# Side-chain changes in a minibinder against a DUF305 domain-containing protein

The binder covers a largely nonpolar patch on a DUF305 domain-containing protein from Actinomycetes. The patch is formed by helices and an adjoining loop, with several charged and polar residues among the hydrophobic ones.

The target sequence, possibly one domain of the protein, is: MTALLLVGLLAACQQGPPPPPPPSPATTSQTGYGPTERAFVELAISTGEQAVKLVGLTGRDDLKRNRATELTELRKLLDAPYADNHAGHDMPGMPTDAEIALAATSEEARDQFVRAHLTESLEVLRSAKQAITHPPTAAVVELMERHRTEELAAG

The starting minibinder has 65 residues: SEREEQKKRLEEVLKNRFTPEEKKAILFAFDAKMMPRLVLKKIKNAKSIEEAEDVLRKFFDSVVR

The two are predicted to dock like this:
Amino acid sequence: MTALLLVGLLAACQQGPPPPPPPSPATTSQTGYGPTERAFVELAISTGEQAVKLVGLTGRDDLKRNRATELTELRKLLDAPYADNHAGHDMPGMPTDAEIALAATSEEARDQFVRAHLTESLEVLRSAKQAITHPPTAAVVELMERHRTEELAAG
Amino acid sequence: SEREEQKKRLEEVLKNRFTPEEKKAILFAFDAKMMPRLVLKKIKNAKSIEEAEDVLRKFFDSVVR
């Protein structure tokens, strides 16, 4: 890779017209979008994809709709292919595969895990809100926080 | 507390081979409770500072490339 000039010194060493920018760190939503924002978005997508599996077991259309909307908005911020590098992770607010499997066979477990997802992810979002300064990312954090607040009030 | 011990461990591991921006993102993930428990366990159980640095490098690269 680095030996070719296609490779050369890599990302900085291009031989001809620059390619269309992929969603590089600097090109698409980059004003104020730094490693903190990227860490939030990647981890929030991973959490959200697991959450979709859990809320899909409920009869609550608000949860299903809101998780889908959140994932759509999060993916807009990333604008690169999301690689699911976080499979098998267990973070506060992220339903695990074991929890989802149990929720499929027990309404009591399902309701417990849904409430844990809502309460723990709300805490995460409030913490993220203090650190995220990129305005489009902050707007998604606020959207997600509002969703959790509404969802907890309805249930 | 366990979280205080975990944070002290992270700060020790971040000391030498991470840029300020990398440290900020990693500490953000920890403080916001977005760091996977498996990552924290691997750092706790690491047998050297270099092993723990490699764990954090892989975590950081997975979230920011």
């Amino acid at each position: 890779m680095t030996a070719l000039l296609l490779v050369g010194l890599l990302a900085a060493c291009q031989q001809g017209p620059p390619p269309p920018p992929p969603p590089s760190p600097a090109t698409t939503s980059q004003t104020g979008y730094g490693p903190t924002e990227r860490a939030f978005v990647e981890l929030a997508i991973s959490t959200g994809e697991q959450a979709v599996k859990l809320v899909g077991l409920t009869g609550r259309d608000d949860l299903k709709r809101n998780r889908a909307t959140e994932l759509t908005e999060l993916r807009k911020l990333l604008d690169a292919p999301y690689a699911d590098n976080h499979a098998g992770h267990d973070m506060p607010g992220m339903p695990t595969d074991a929890e989802i499997a149990l929720a499929a066979t027990s309404e009591e477990a399902r309701d417990q895990f849904v409430r844990a997802h809502l309460t723990e992810s709300l805490e995460v979002l409030r913490s993220a809100k203090q650190a995220i300064t990129h305005p489009p990312t902050a707007a998604v954090v606020e959207l997600m926080e509002r969703h959790r607040t509404e969802e907890l009030a309805a249930g | 507390s366990e979280r205080e011990e975990q944070k002290k461990r992270l700060e020790e591991v971040l000391k030498n081979r991470f840029t300020p921006e990398e440290k900020k993102a990693i500490l953000f993930a920890f403080d916001a409770k977005m760091m996977p428990r498996l990552v924290l366990k691997k750092i706790k159980n690491a047998k050297s500072i270099e092993e723990a640095e490699d764990v954090l490098r892989k975590f950081f690269d997975s979230v920011v490339r």

Every effect on binding described here, like every structure, is predicted by computation and has not been measured. Each design makes one change to the reference, meaning the best design so far, which at first is the starting sequence.

## Design 1: p.Met35Tyr

Binder Met35, a loop residue that only grazes target Met91, becomes tyrosine. The change is predicted to impair binding severely, and no reliable complex emerges. So faint a contact does not explain the loss, although methionine may help shape the binder's own loop.

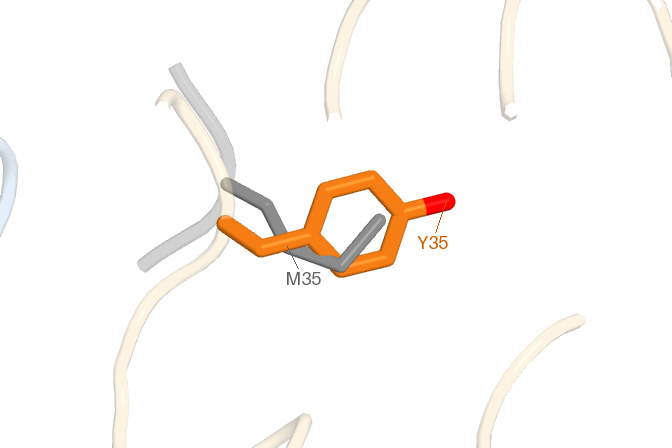
In this view of p.Met35Tyr, the old side chain is gray and the new one orange; target residues, blue in the close-ups, are too distant to appear. The close-ups each come from a single predicted structure, whose polar contacts are dashed; the text follows the consensus of the predictions, so the two can differ.

## Design 2: p.Phe28Ile

Isoleucine replaces Phe28, which projects from binder helix 2 against target Thr36, Phe40, Ala128 and Ala131. This is predicted to be strongly deleterious. The binder cannot be placed with confidence, plausibly because a shorter, β-branched side chain cannot fill the space that the ring occupies between the target helices.

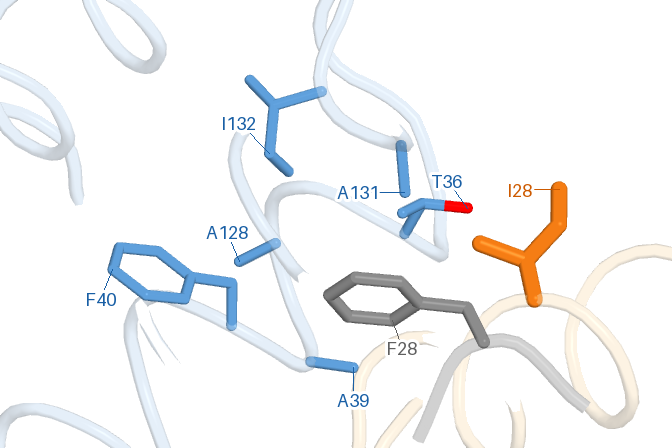
The p.Phe28Ile change is shown among target Thr36, Ala39, Phe40, Ala128, Ala131 and Ile132.

## Design 3: p.Arg37Phe

Arg37 in binder helix 3 changes to phenylalanine. The arginine lies against target Asp90 and Pro92, holding Asp90 through a salt bridge and hydrogen bonds, including one between the backbones. The swap is predicted to impair binding, and it leaves the binding mode uncertain. A phenyl ring has neither charge nor a hydrogen-bond donor, so it is probably a poor partner for the aspartate.

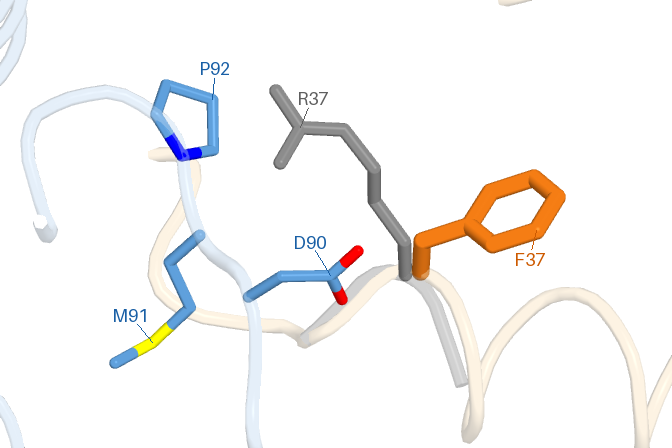
The p.Arg37Phe variant is overlaid on the reference pose beside target Asp90, Met91 and Pro92.

## Design 4: p.Ala32Leu

Ala32 in binder helix 2, in light contact with target Val124, Ser127 and Ala128, is enlarged to leucine. A large impairment of binding is predicted, with no dependable bound arrangement. The alanine may sit where the two proteins approach too closely to admit more bulk.

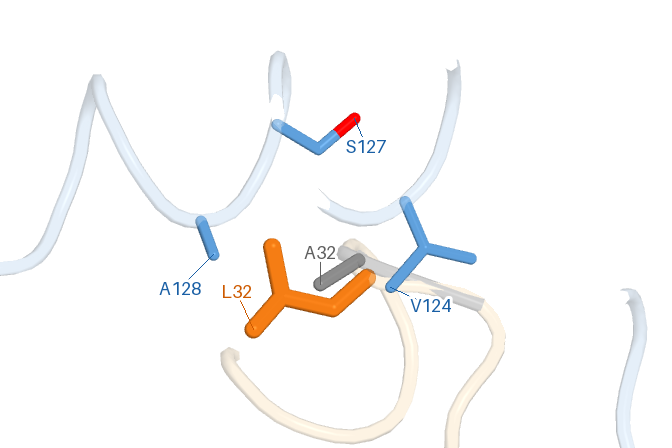
Laid onto the reference pose, p.Ala32Leu appears with target Val124, Ser127 and Ala128.

## Design 5: p.Phe28Asp

Aspartate takes the place of binder Phe28, the ring resting on target Thr36, Phe40, Ala128 and Ala131. The predicted effect is highly deleterious, and the complex is poorly defined. Burying a carboxylate here would likely cost it its surrounding water without offering a positive partner, and the ring's packing would be lost too.

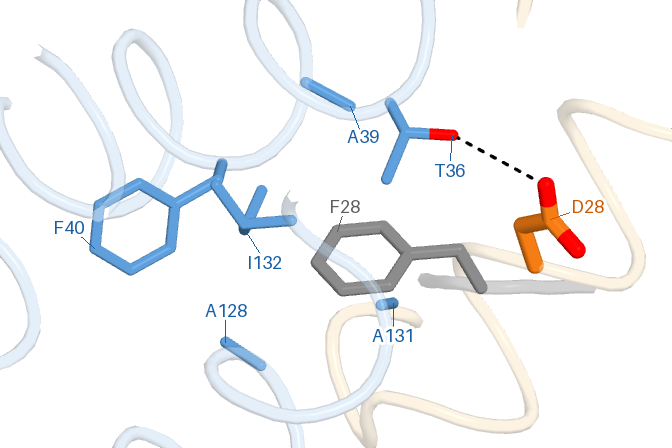
Target Thr36, Phe40, Ala128 and Ala131 are among the residues around p.Phe28Asp.

## Design 6: p.Phe28Met

Binder Phe28, with the same target neighbors, now becomes methionine. This is predicted to impair binding, though less than isoleucine or aspartate does, and no trustworthy pose results. A flexible nonpolar chain may imitate part of the ring's packing while lacking its broad, flat face.

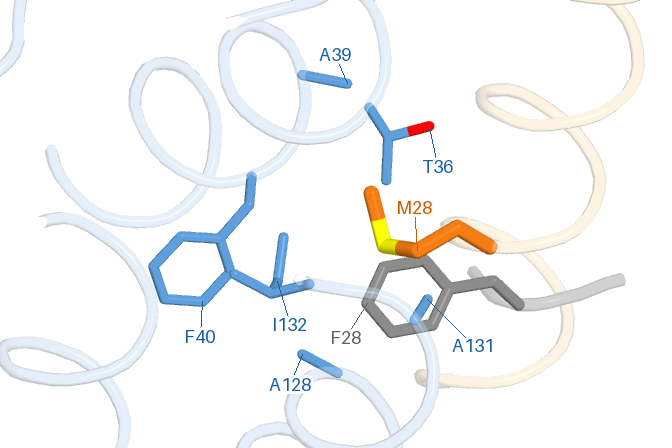
The p.Phe28Met change is drawn with nearby target residues, including Thr36, Phe40, Ala128 and Ala131.

## Design 7: p.Met35Gly

Glycine removes the side chain of binder Met35, which brushes target Met91. Binding is predicted to suffer greatly, and the binder finds no convincing placement. Since both a ring and the absence of a side chain fare badly, methionine may have a structural role that the target contacts do not reveal.

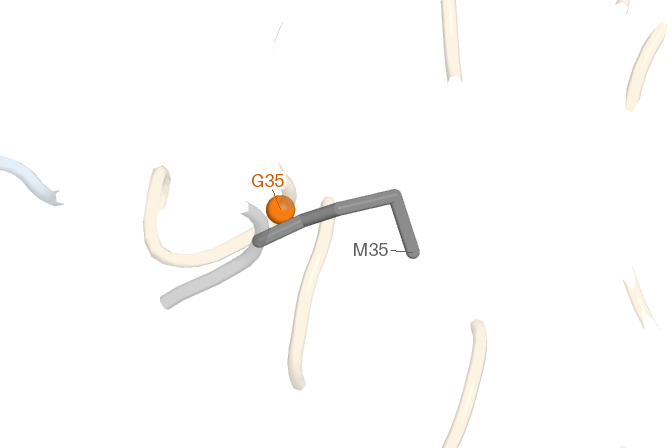
The p.Met35Gly change is shown with no target residue near enough to draw.

## Design 8: p.Lys33His

Binder loop residue Lys33, which touches target Pro92 and forms a salt bridge with target Glu123, becomes histidine. The change is predicted to be roughly neutral, so the starting sequence remains the reference. His33 keeps the Pro92 contact and loses Glu123, suggesting that this salt bridge contributes little overall.

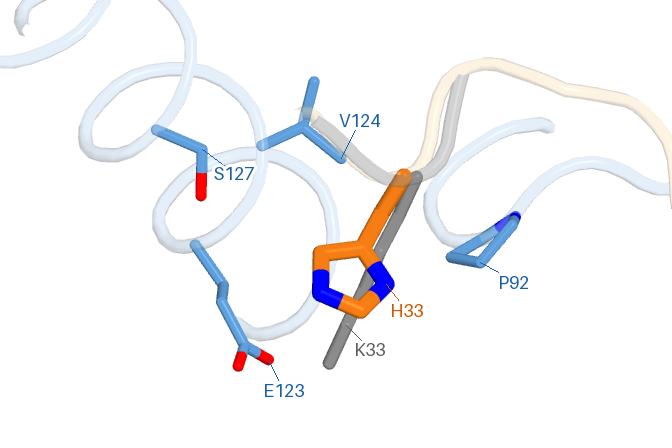
Target Pro92, Glu123, Val124 and Ser127 are drawn around p.Lys33His.

## Design 9: p.Ile43Leu

Ile43 in binder helix 3 has no consistent contact with the target and is exchanged for its isomer, leucine. This is predicted to improve binding greatly, and the design becomes the reference.

The new leucine makes no steady target contact either, and binder Phe59 loses its close packing against the target's own Leu43. The contacts therefore do not explain the gain. Leucine generally suits helices better than isoleucine and might help the binder's fold.

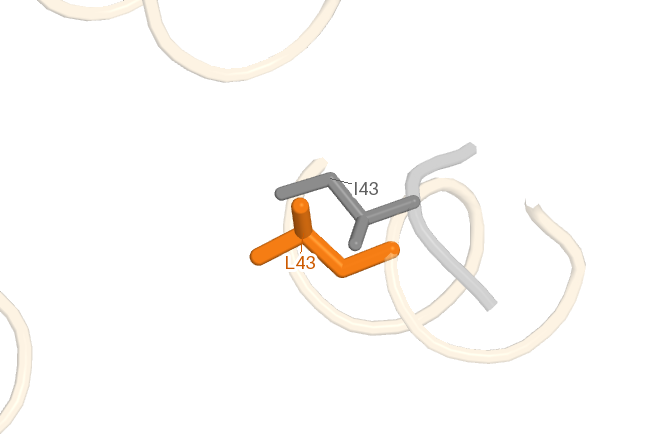
The binder's p.Ile43Leu change is shown without target residues, as none lies close enough.

## Design 10: p.Phe59Met

Methionine replaces Phe59 in binder helix 4, which now only skims target Leu43. The substitution is predicted to be strongly deleterious.

Met59 has no lasting target contact. Elsewhere, binder Phe28 loses target Ile132, and binder Phe60 and Val64 both lose target Pro35. These scattered losses suggest that the ring helps position the binder helices that meet the target.

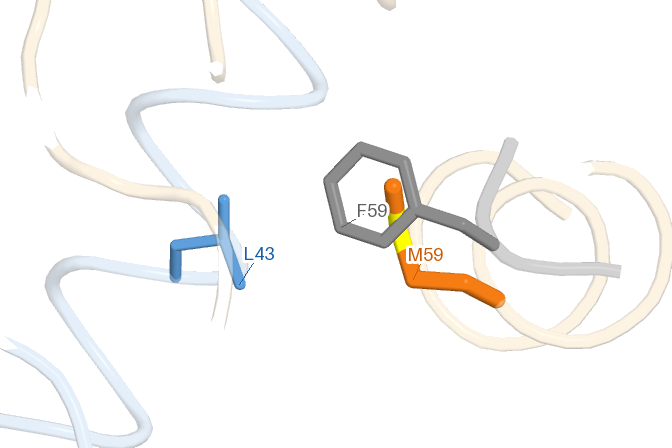
The p.Phe59Met change appears next to target Leu43.

## Design 11: p.Ala25Lys

Ala25 in binder helix 2, seated against target Pro35, becomes lysine. Predicted binding is much impaired.

Lys25 reaches target Pro35 and Ala39 but brings its positive charge near target Arg38. Binder Glu21 gains a salt bridge to that arginine, and binder Phe28 and Ala32 gain contacts with target Ala39 and Ala128, respectively. Meanwhile, binder Phe60 and Val64 lose target Pro35, and binder Val63 loses target Ala39. Charge repulsion and disturbed helix 4 packing probably outweigh the additions.

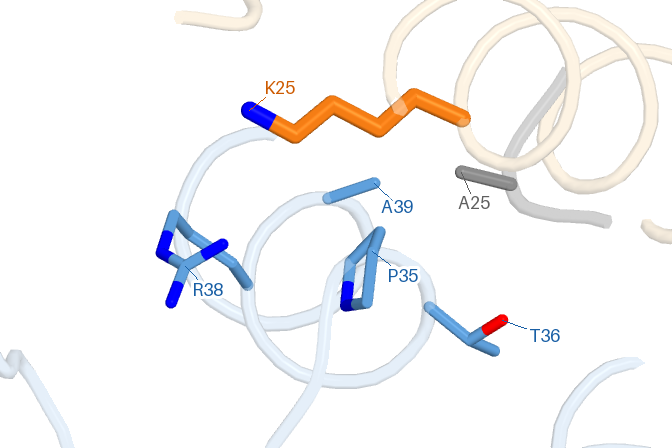
Target Pro35, Thr36, Arg38 and Ala39 accompany p.Ala25Lys.

## Design 12: p.Arg37Lys

Lysine replaces binder Arg37, which in this reference meets target Asp90 through packing, a backbone hydrogen bond and a salt bridge. The change is predicted to be deleterious. Lys37 retains the packing and backbone bond but not the salt bridge. Positive charge alone seems insufficient, perhaps because the pairing needs arginine's reach and forked guanidinium group.

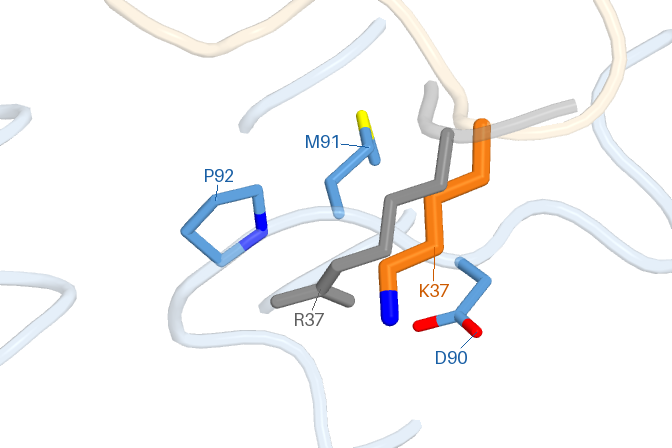
The p.Arg37Lys change is seen beside target Asp90, Met91 and Pro92.

## Design 13: p.Lys33Gly

Binder Lys33, still lying against target Glu123 and salt-bridged to it, is cut back to glycine. This is predicted to be beneficial, and it joins p.Ile43Leu in the reference.

Gly33 makes only glancing contact with target Met91, Pro92 and Val124, while binder Val64 gains packing against target Ala39. Histidine also gives up the salt bridge but brings no benefit, so the gain may come from glycine's ability to adopt loop conformations that strain other residues.

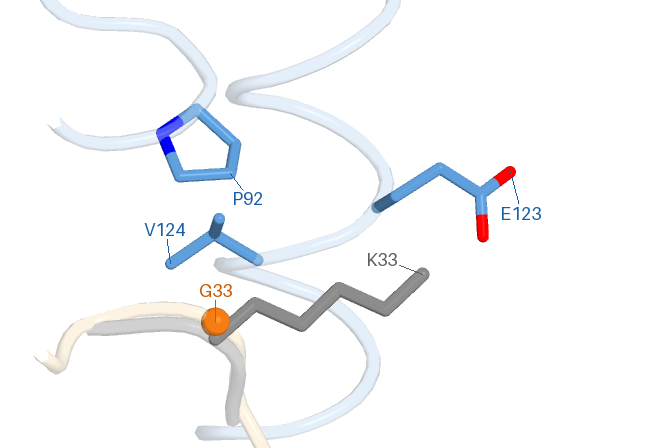
Target Pro92, Glu123 and Val124 are shown near p.Lys33Gly.

## Design 14: p.Ala29Leu

Ala29 in binder helix 2, which makes no regular contact with the target, becomes leucine. A large improvement in binding is predicted, and this change is also carried into the reference.

Leu29 settles against target Ala39 and Leu43, and binder Ala25 picks up target Thr36. The longer side chain appears to fill a gap over nonpolar surface that alanine cannot reach, while remaining well suited to a helix.

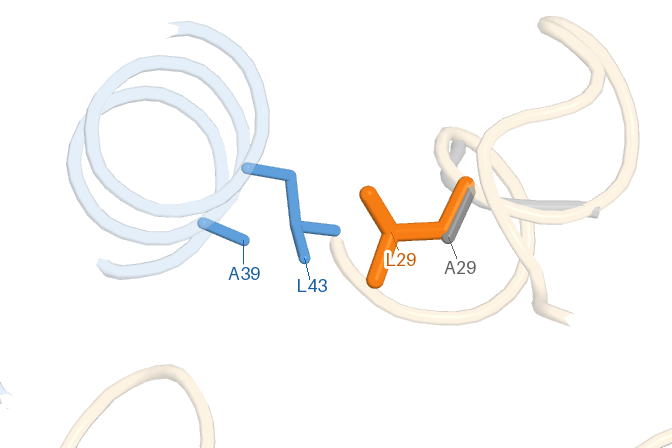
The p.Ala29Leu change is drawn with target Ala39 and Leu43.

## Design 15: p.Ala32Leu

Leucine replaces binder Ala32 in the updated reference, where the alanine lightly touches target Val124 and Ser127. The change is again predicted to impair binding severely.

Leu32 presses against target Ser127 and Ala128, but binder Arg37 loses its backbone hydrogen bond to target Asp90. The extra bulk may act as a wedge, gaining local contact at the expense of the fit along the target loop.

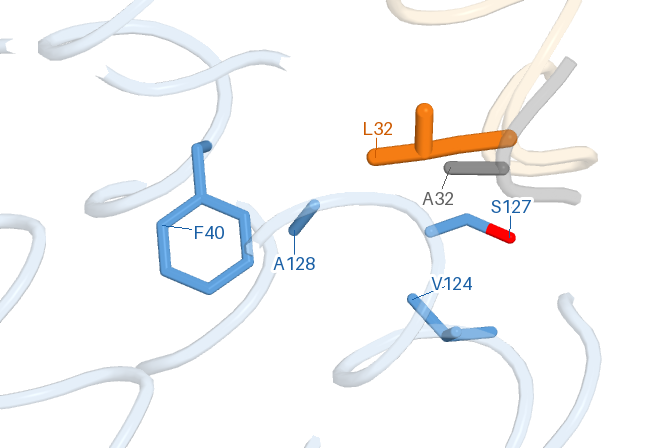
Target Phe40, Val124, Ser127 and Ala128 surround p.Ala32Leu.

## Design 16: p.Ser62Tyr

Ser62 in binder helix 4 changes to tyrosine. The serine rests against target Asn85 and hydrogen-bonds to it through the binder backbone. The replacement is predicted to be highly deleterious. Tyr62 still touches Asn85, but the hydrogen bond is gone, possibly because the large ring keeps the backbone from approaching closely.

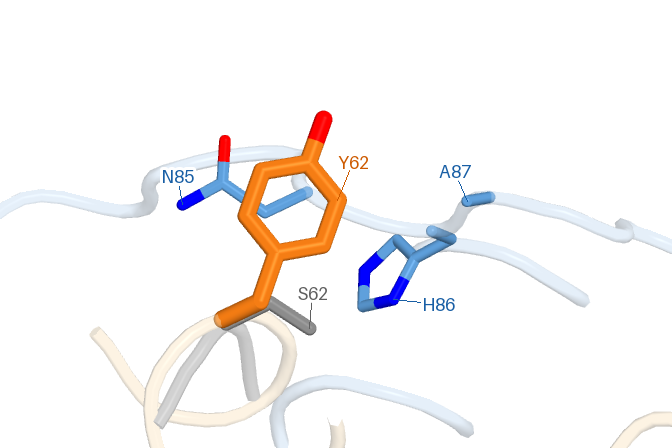
The p.Ser62Tyr change appears with target Asn85, His86 and Ala87.

## Design 17: p.Asp31Glu

Asp31 in binder helix 2, in marginal contact with target Ser127, is lengthened to glutamate. The predicted effect is essentially neutral, and the reference keeps aspartate. Glu31 meets Ser127 just as faintly, as might be expected when an edge residue keeps its charge.

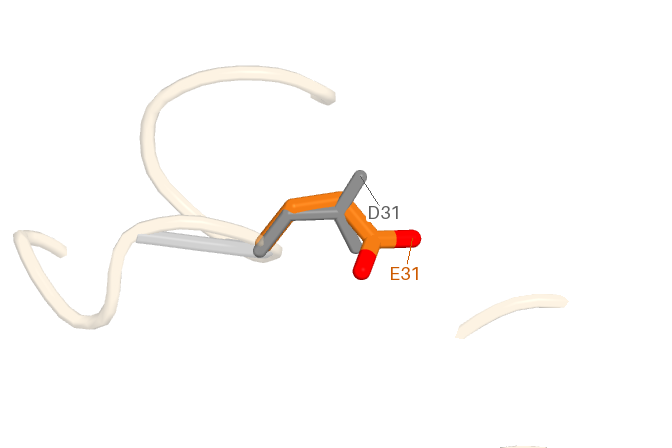
The p.Asp31Glu change is shown with no target residue within drawing range.

## What the predictions favor at this surface

The best design combines p.Ala29Leu/p.Lys33Gly/p.Ile43Leu. It has a confidently modelled interface and is predicted to bind far better than the starting design.

Its sequence is: SEREEQKKRLEEVLKNRFTPEEKKAILFLFDAGMMPRLVLKKLKNAKSIEEAEDVLRKFFDSVVR

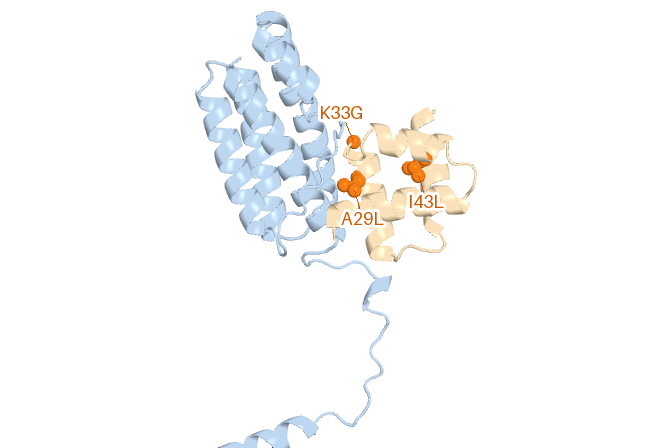
The whole final complex has the target in pale blue and the binder in pale orange, with orange spheres marking p.Ala29Leu/p.Lys33Gly/p.Ile43Leu.

The predictions favor a closely fitted hydrophobic center. Binder position 28 prefers phenylalanine to every alternative tried, against target Thr36, Phe40, Ala128 and Ala131, and position 29 benefits from a leucine reaching target Ala39 and Leu43. Binder Met34, Pro36, Phe60, Val63 and Val64 extend the packing, though no design tests them.

Along the target loop, the models favor precise polar contacts: arginine at binder position 37 for target Asp90, and a small serine at binder position 62 beside target Asn85. A salt bridge to target Glu123 appears dispensable, and glycine does best at binder position 33. Binder residues with little or no target contact matter too, with Met35, Leu43 and Phe59 preferred, perhaps because they support the fold.

The changes to avoid, according to these predictions, are added bulk at binder positions 32 and 62, a long positive side chain at position 25 near target Arg38, and the loss of the ring at position 28 or the arginine at position 37. Extra hydrophobic volume appears to help only where the target leaves room for it.